# Side-chain choices in a minibinder against an Ig-like domain

The target was an Ig-like domain-containing protein from Streptosporangiaceae, possibly a single domain of it: MVSAPVTTTPGSDPKPVKPTGDAINVHKIRWTKAKGVSKGKKVQLTWWSGVEPCTVLDRVKVKETSKKVTITLYEGASPKAKNVSCIMIAVEKTTTVKLKKSLGKRKIVDGAKS

The starting design was a 66-residue minibinder: DLIDYLRARANAALAYLIQELSAKLSSRDYARLARLLRMLREGPDSERVIREVLRQAEELIRKYAQ

A model of the two together, with the target as the first chain:
């Protein structure tokens, strides 16, 4: 962990986003990090994405069993992107989801991996 | 400016990998993609470094966009 005074964080913080629920042309996208937060009652996901409104988080699917939590991110274009051109750049995003049961020792698995 | 142009080119290549090809990537190559993205975002304003990121991104594109 870097601890320099004005640059204590490595690079830019991921942009927090919430599911819109209204994206079109929805597809799965992989995440790079999943971390239990709030004493394991929630999971914070971090992933590489694109620029809004051309790329928005549509929803997050959470499937829990006794041994694992499978989390699938779904992205698509916002209806607001109609007739909008977005530059193609990678943007790091984060979102947090609630679990039905505390994470405990369960593994977090990416549902977008085939 | 040349550095900004090269950063934009490299970022576009990596964004294409993320948005179009990421499901196909092996775990090893996906980790490499993530490192390239971090290098581009956090790395020095160096033409050499940015061109290397672009070259590696294009290599991954050629490998997976068959």
């Amino acid at each position: 962990m870097v601890s320099a005074p004005v640059t204590t964080t490595p690079g830019s913080d991921p942009k927090p986003v919430k599911p819109t629920g209204d994206a079109i042309n929805v597809h799965k996208i992989r995440w790079t990090k999943a971390k239990g937060v709030s004493k394991g009652k929630k999971v914070q996901l971090t992933w590489w994405s694109g620029v809004e409104p051309c790329t928005v988080l549509d929803r997050v699917k959470v499937k829990e069993t006794s041994k694992k939590v499978t989390i699938t991110l779904y992205e698509g274009a916002s209806p607001k992107a109609k007739n909008v051109s977005c530059i193609m750049i990678a943007v790091e995003k984060t979102t947090t989801v609630k679990l039905k049961k505390s994470l405990g020792k369960r593994k977090i698995v990416d549902g977008a991996k085939s | 400016d040349l550095i900004d142009y090269l950063r934009a080119r490299a970022n576009a290549a990596l964004a294409y990998l993320i948005q179009e090809l990421s499901a196909k990537l092996s775990s090893r190559d996906y980790a490499r993609l993530a490192r390239l993205l971090r290098m581009l975002r956090e790395g020095p304003d160096s033409e050499r470094v940015i061109r290397e990121v672009l070259r590696q991104a294009e290599e991954l594109i050629r490998k997976y966009a068959q």

The site combined strand residues of the target, including T32, W48 and E92, with loops carrying R30 and M88 to A90. Binder helix 1 lay against M88 to A90 and W48, helix 2 covered R30, T32, W48 and E92, and the backbone around the connecting loop hydrogen-bonded to R30.

Every structure here, and every gain, loss or tie, was estimated by computation rather than measured. Each round made one or two swaps in the parent sequence, meaning the best design up to that point.

## Helix 2 and the end of helix 1

Round 1 combined A23V and Y30W. Binder A23 had grazed target R30, while Y30 had rested against target R30 and T32. The variant ranked about level with the parent sequence and was set aside. W30 kept both of the tyrosine's partners and V23 only brushed target K28, so the interface appeared little altered.

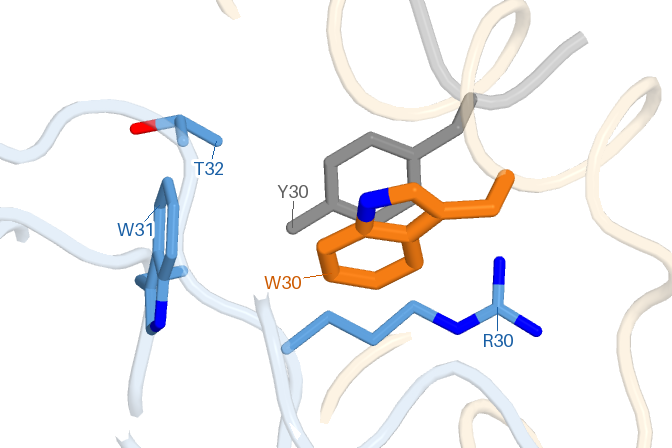
Y30W beside target R30, W31 and T32, with the old side chain gray, the new one orange and target residues blue. Dashes in these pictures mark polar contacts in a single prediction; the text goes by what most predictions agree on, which may be fewer bonds.

Round 2 paired Y30A, at the tyrosine covering target R30 and T32, with L37Y, at a leucine lying on target W48. The pair underperformed in silico and could not be placed reliably on the target. Losing one ring, crowding W48 with another, or both may have been responsible.

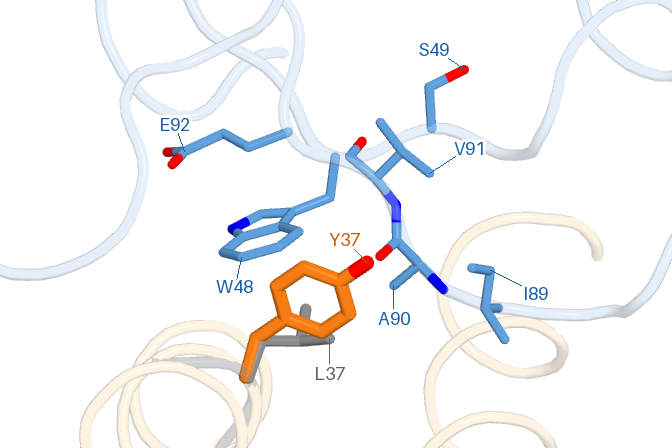
L37Y, laid onto the earlier design's pose, near target W48, A90 and E92.

Round 3 made A23T, where alanine had skimmed target R30, and L37A, opposite target W48. This variant ranked higher and became the parent sequence. T23 met target K28 and A112 and formed a backbone hydrogen bond with S114, while A37 still touched W48. Binder Q19 and S27 gained hydrogen bonds to target T55 and K113, respectively, and binder R38 settled against W48. A smaller residue 37 may have let helix 2 sit closer, but neither swap was tested alone.

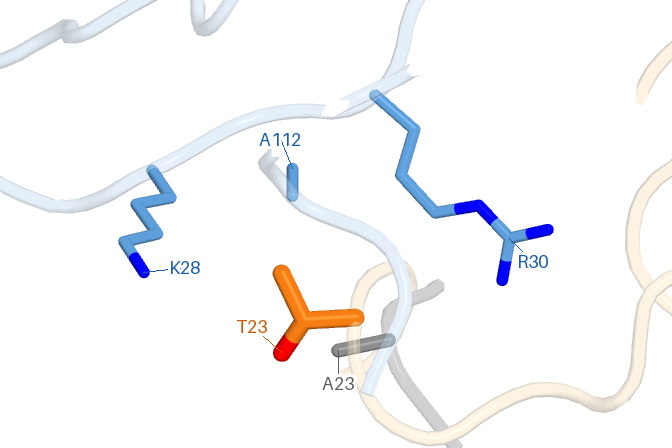
A23T among target K28, R30 and A112.

## Helix 1 and the turn between the helices

In round 4, N11L replaced a helix 1 asparagine that lay against target I89. It ranked far lower, and no dependable bound arrangement emerged. Leucine is similar in size but lacks the polar amide, which may have mattered: in the starting design, N11 had hydrogen-bonded to the backbone of target A90.

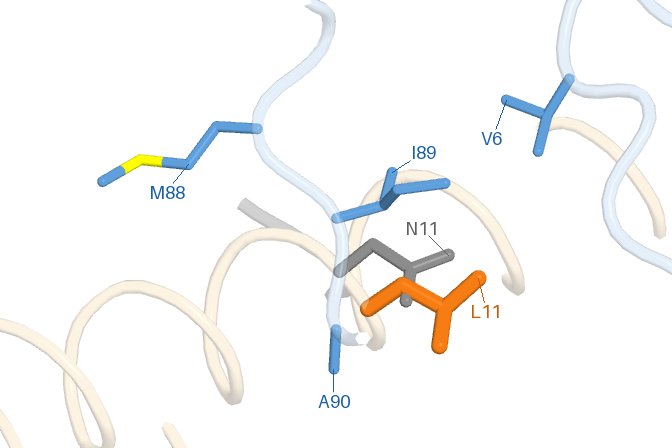
N11L near target M88, I89 and A90.

Round 5 introduced S27D at the start of helix 2, where serine had hydrogen-bonded to target K113. The swap outperformed the parent sequence in silico and was kept. D27 formed salt bridges with target R30 and K113. Pairing a carboxylate with these positive side chains apparently outweighed the loss of the hydrogen bonds from binder Q19 and T23 to target T55 and S114.

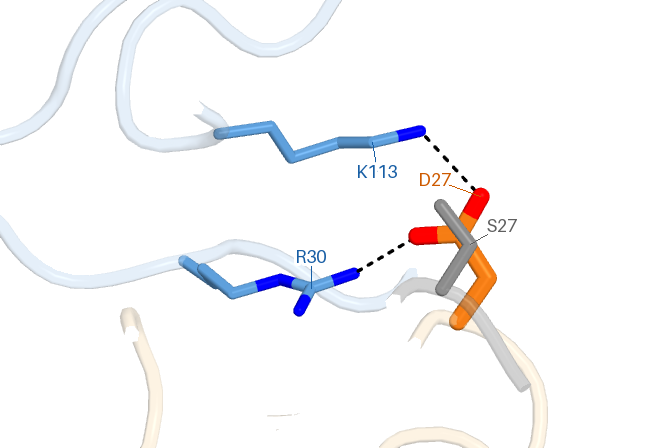
S27D with target R30 and K113.

Round 6 joined N11Y, facing target I89, to S26W, at a loop serine in faint contact with target R30. The result ranked far lower. Both aromatics kept the old partners, and binder T23 regained its bond to target S114, so the contacts did not explain the drop.

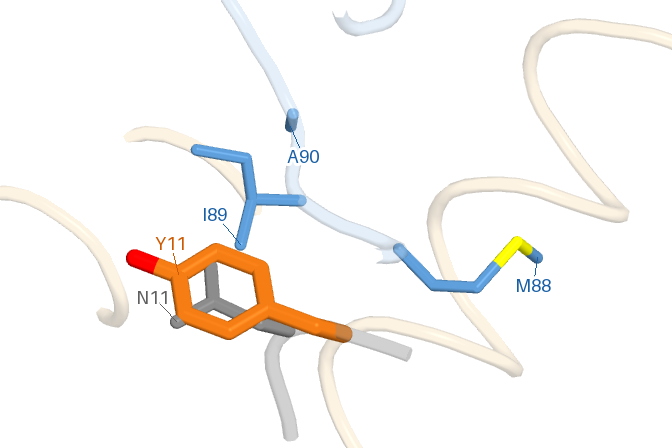
N11Y beside target M88, I89 and A90.

Round 7 tested L25V, at a loop residue whose backbone hydrogen-bonded to target R30. Valine underperformed in silico. That bond survived, and the one from binder T23 to target S114 returned. Valine branches close to the backbone, which perhaps suited this turn less well.

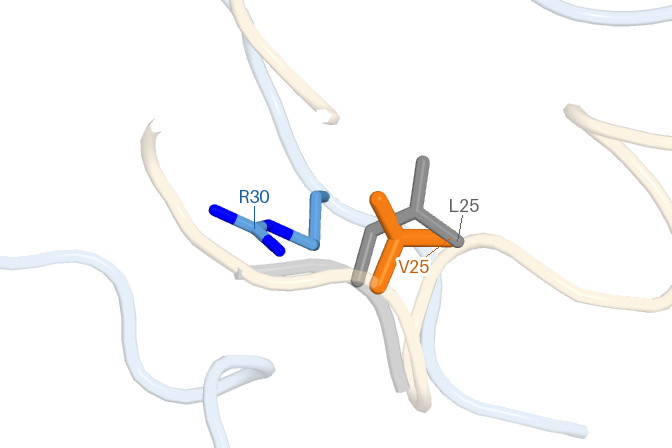
L25V next to target R30.

## Helix 2 and its flanking loops

Round 8 made A37R, at the alanine touching target W48. It ranked far below the parent sequence, with no trustworthy placement on the target. A long, charged side chain probably could not fit where a methyl group had sat.

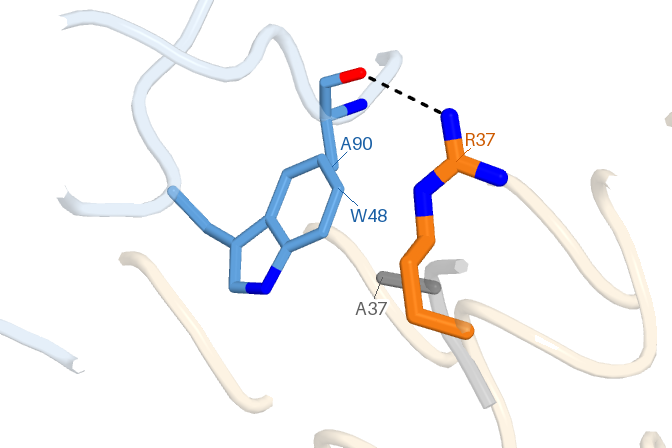
A37R with target W48 and A90.

Round 9 applied Y30W alone. The tyrosine now contacted target R30, W31 and T32 and hydrogen-bonded to the R30 backbone. The variant underperformed by a wide margin in silico. W30 still lay on R30 and T32 but bonded to the W31 backbone instead, and binder T23 recovered its bond to target S114. Since this swap had been tolerated alongside A23V in round 1, its cost seemed to depend on the surrounding sequence.

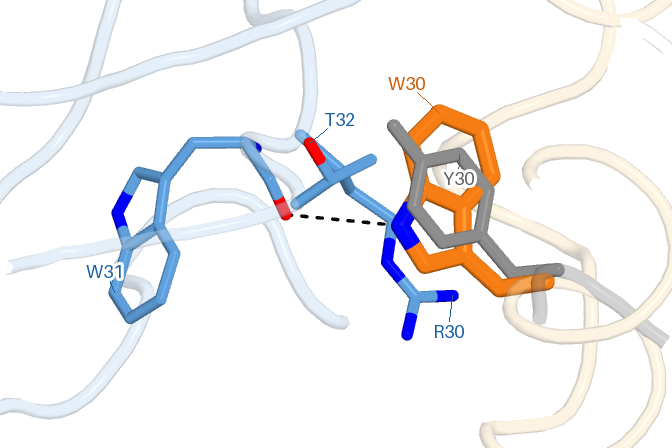
Y30W against target R30, W31 and T32.

In round 10, A34L enlarged a helix 2 residue that had only brushed target T32 and W48. Leucine ranked far lower, and the binder's position became uncertain. Light contact evidently did not mean there was room to fill.

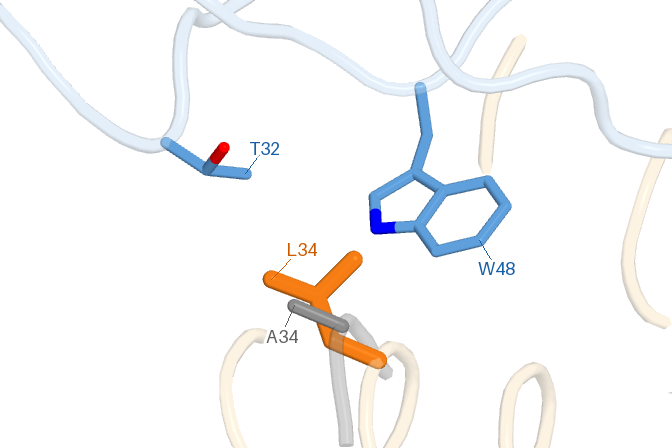
A34L near target T32 and W48.

Round 11 reversed a charge with D45R, in a binder loop without lasting target contact. The ranking was essentially unchanged, and the parent sequence stayed. Arginine found no stable partner either, which probably explained the tie.

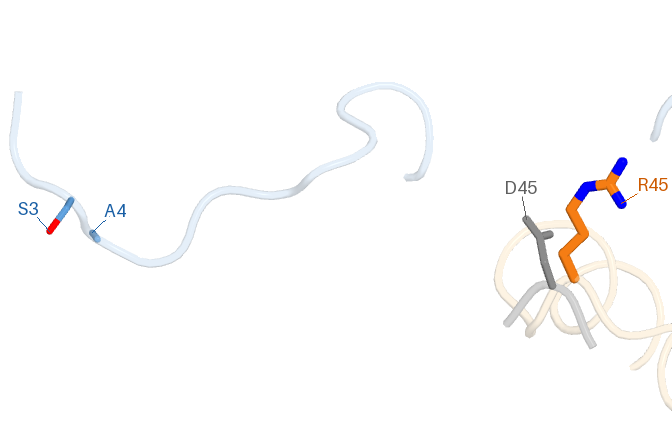
D45R with target S3 and A4.

Round 12 tried L25M, at the loop leucine whose backbone bonded to target R30. Methionine ranked higher and was carried forward. The R30 bond persisted, binder A12 reached target M88, and binder T23 hydrogen-bonded to target S114, including backbone to backbone. An unbranched, flexible side chain may have eased the turn more than leucine or valine did. A bond to S114 was unlikely to be the whole reason, since lower-ranked variants had also gained one.

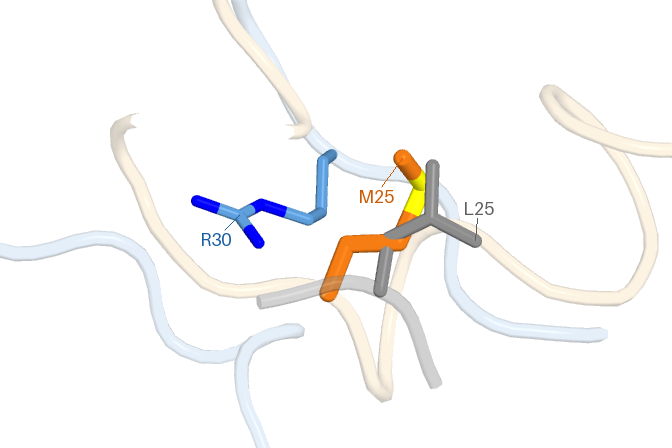
L25M beside target R30.

## Both helices around target W48 and I89

Round 13 placed A34M at the alanine lightly touching target T32 and W48. It underperformed heavily in silico. M34 made fuller contact with both, but binder R41 lost a hydrogen bond to the backbone of target S12. As with leucine, the extra bulk may have displaced helix 2.

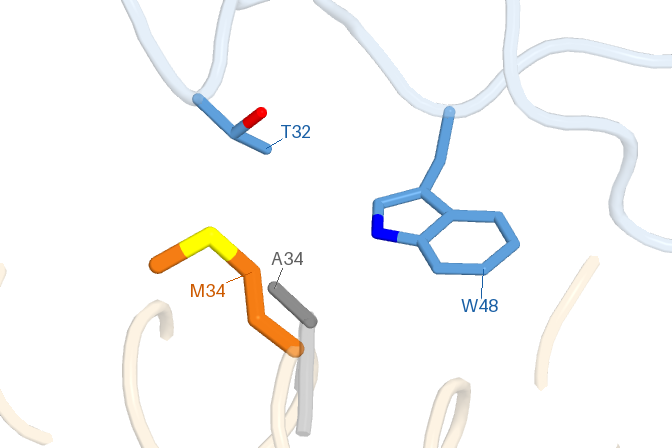
A34M with target T32 and W48.

Round 14 put an acid opposite target W48 through A37E. The variant ranked far lower and had no well-defined bound position. With both charges faring badly here, excess size or the cost of burying a charge seemed the likely cause.

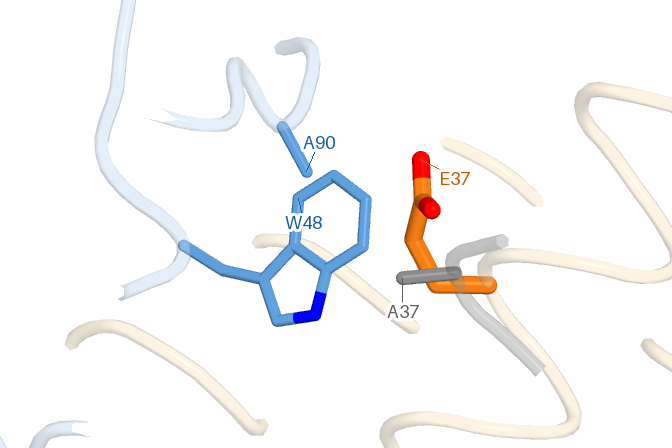
A37E near target W48 and A90.

In round 15, N11R changed the asparagine beside target I89. Arginine ranked lower, although it still contacted I89. Taken with the leucine and tyrosine variants, this suggested a preference for a compact polar residue.

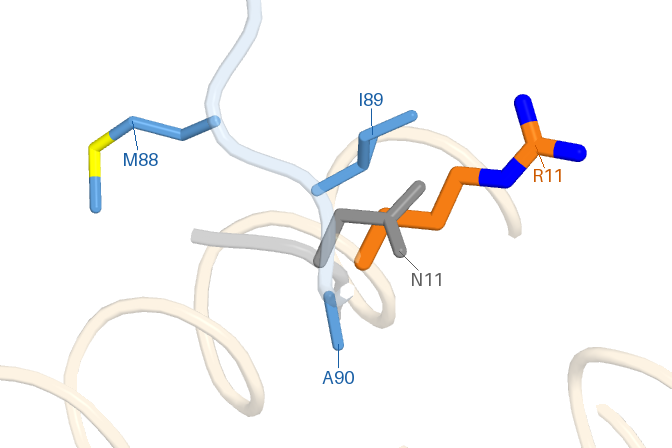
N11R alongside target M88, I89 and A90.

Round 16 combined L14V and R41A. Binder L14, in helix 1, had no consistent target partner. R41, in helix 2, had leaned on target W48, formed a salt bridge with E92 and hydrogen-bonded to the S12 backbone. The pair outperformed the parent sequence by a large margin in silico and replaced it. V14 grazed target A90, A41 kept contact with W48, and binder A15 regained contact with target I89. In this design binder R38 bridged to target E92, perhaps making R41 dispensable. Smaller side chains may have allowed a closer fit, though the two contributions could not be separated.

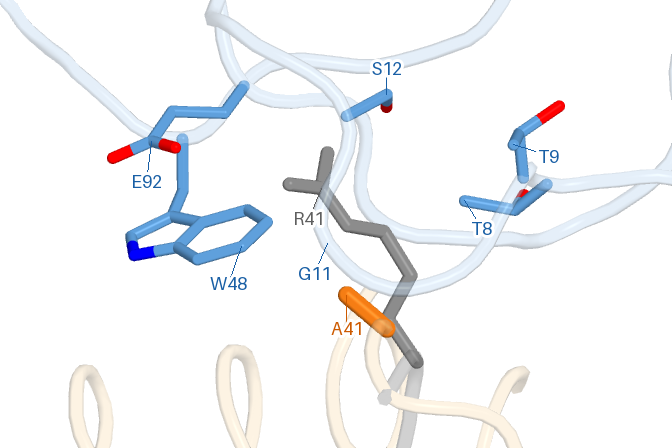
R41A among target S12, W48 and E92.

Round 17 made S22N, where the helix 1 backbone bonded to target R30, and A41L, against target W48. Together they ranked lower and were not kept. N22 retained its bond, added one to the R30 backbone and touched target I29. L41 stayed on W48, while binder Q19 lost a hydrogen bond to target H27. Either larger residue could have shifted the helices.

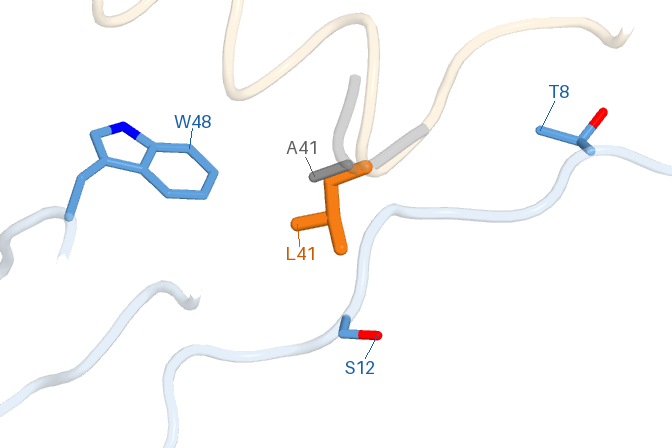
A41L near target T8, S12 and W48.

## The whole interface

The best design came from round 16 and carried L14V, A23T, L25M, S27D, L37A and R41A. It ranked far higher than the start, and its interface was predicted with confidence.

Its sequence was: DLIDYLRARANAAVAYLIQELSTKMSDRDYARLARLARMLAEGPDSERVIREVLRQAEELIRKYAQ

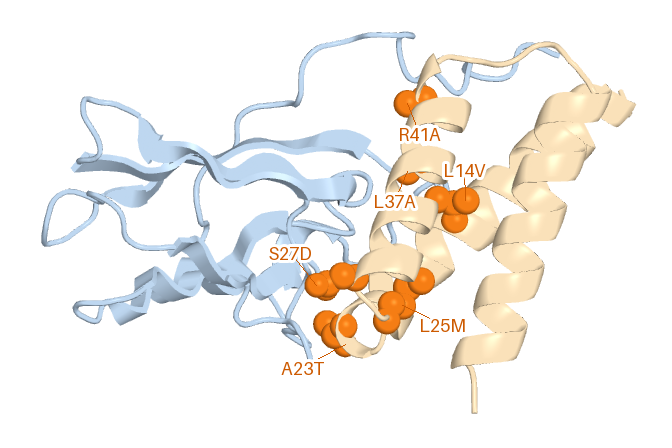
The final complex, with the target pale blue, the binder pale orange and side chains that differ from the start as orange spheres.

On binder helix 1, the predictions favored asparagine at 11 and retained alanines at 12 and 15 against the target's M88 and I89 loop, with I18 on target W48 and Q19 bonded to target H27. Around the turn, they favored backbone bonds from positions 22 and 25 to target R30, a flexible methionine at 25, and aspartate at 27 to pair with target R30 and K113. Tyrosine was the preferred cover for target R30 and T32 at binder position 30.

Facing target W48, the predictions favored alanines at 34, 37 and 41, with binder R38 supplying the charge for target E92. The gains for A37 and A41 came only in company with T23 and V14, respectively. The choices to avoid, by these estimates, were bulk at 34, large or charged residues at 37, valine at 25, tryptophan at 30, and hydrophobic or long replacements for N11.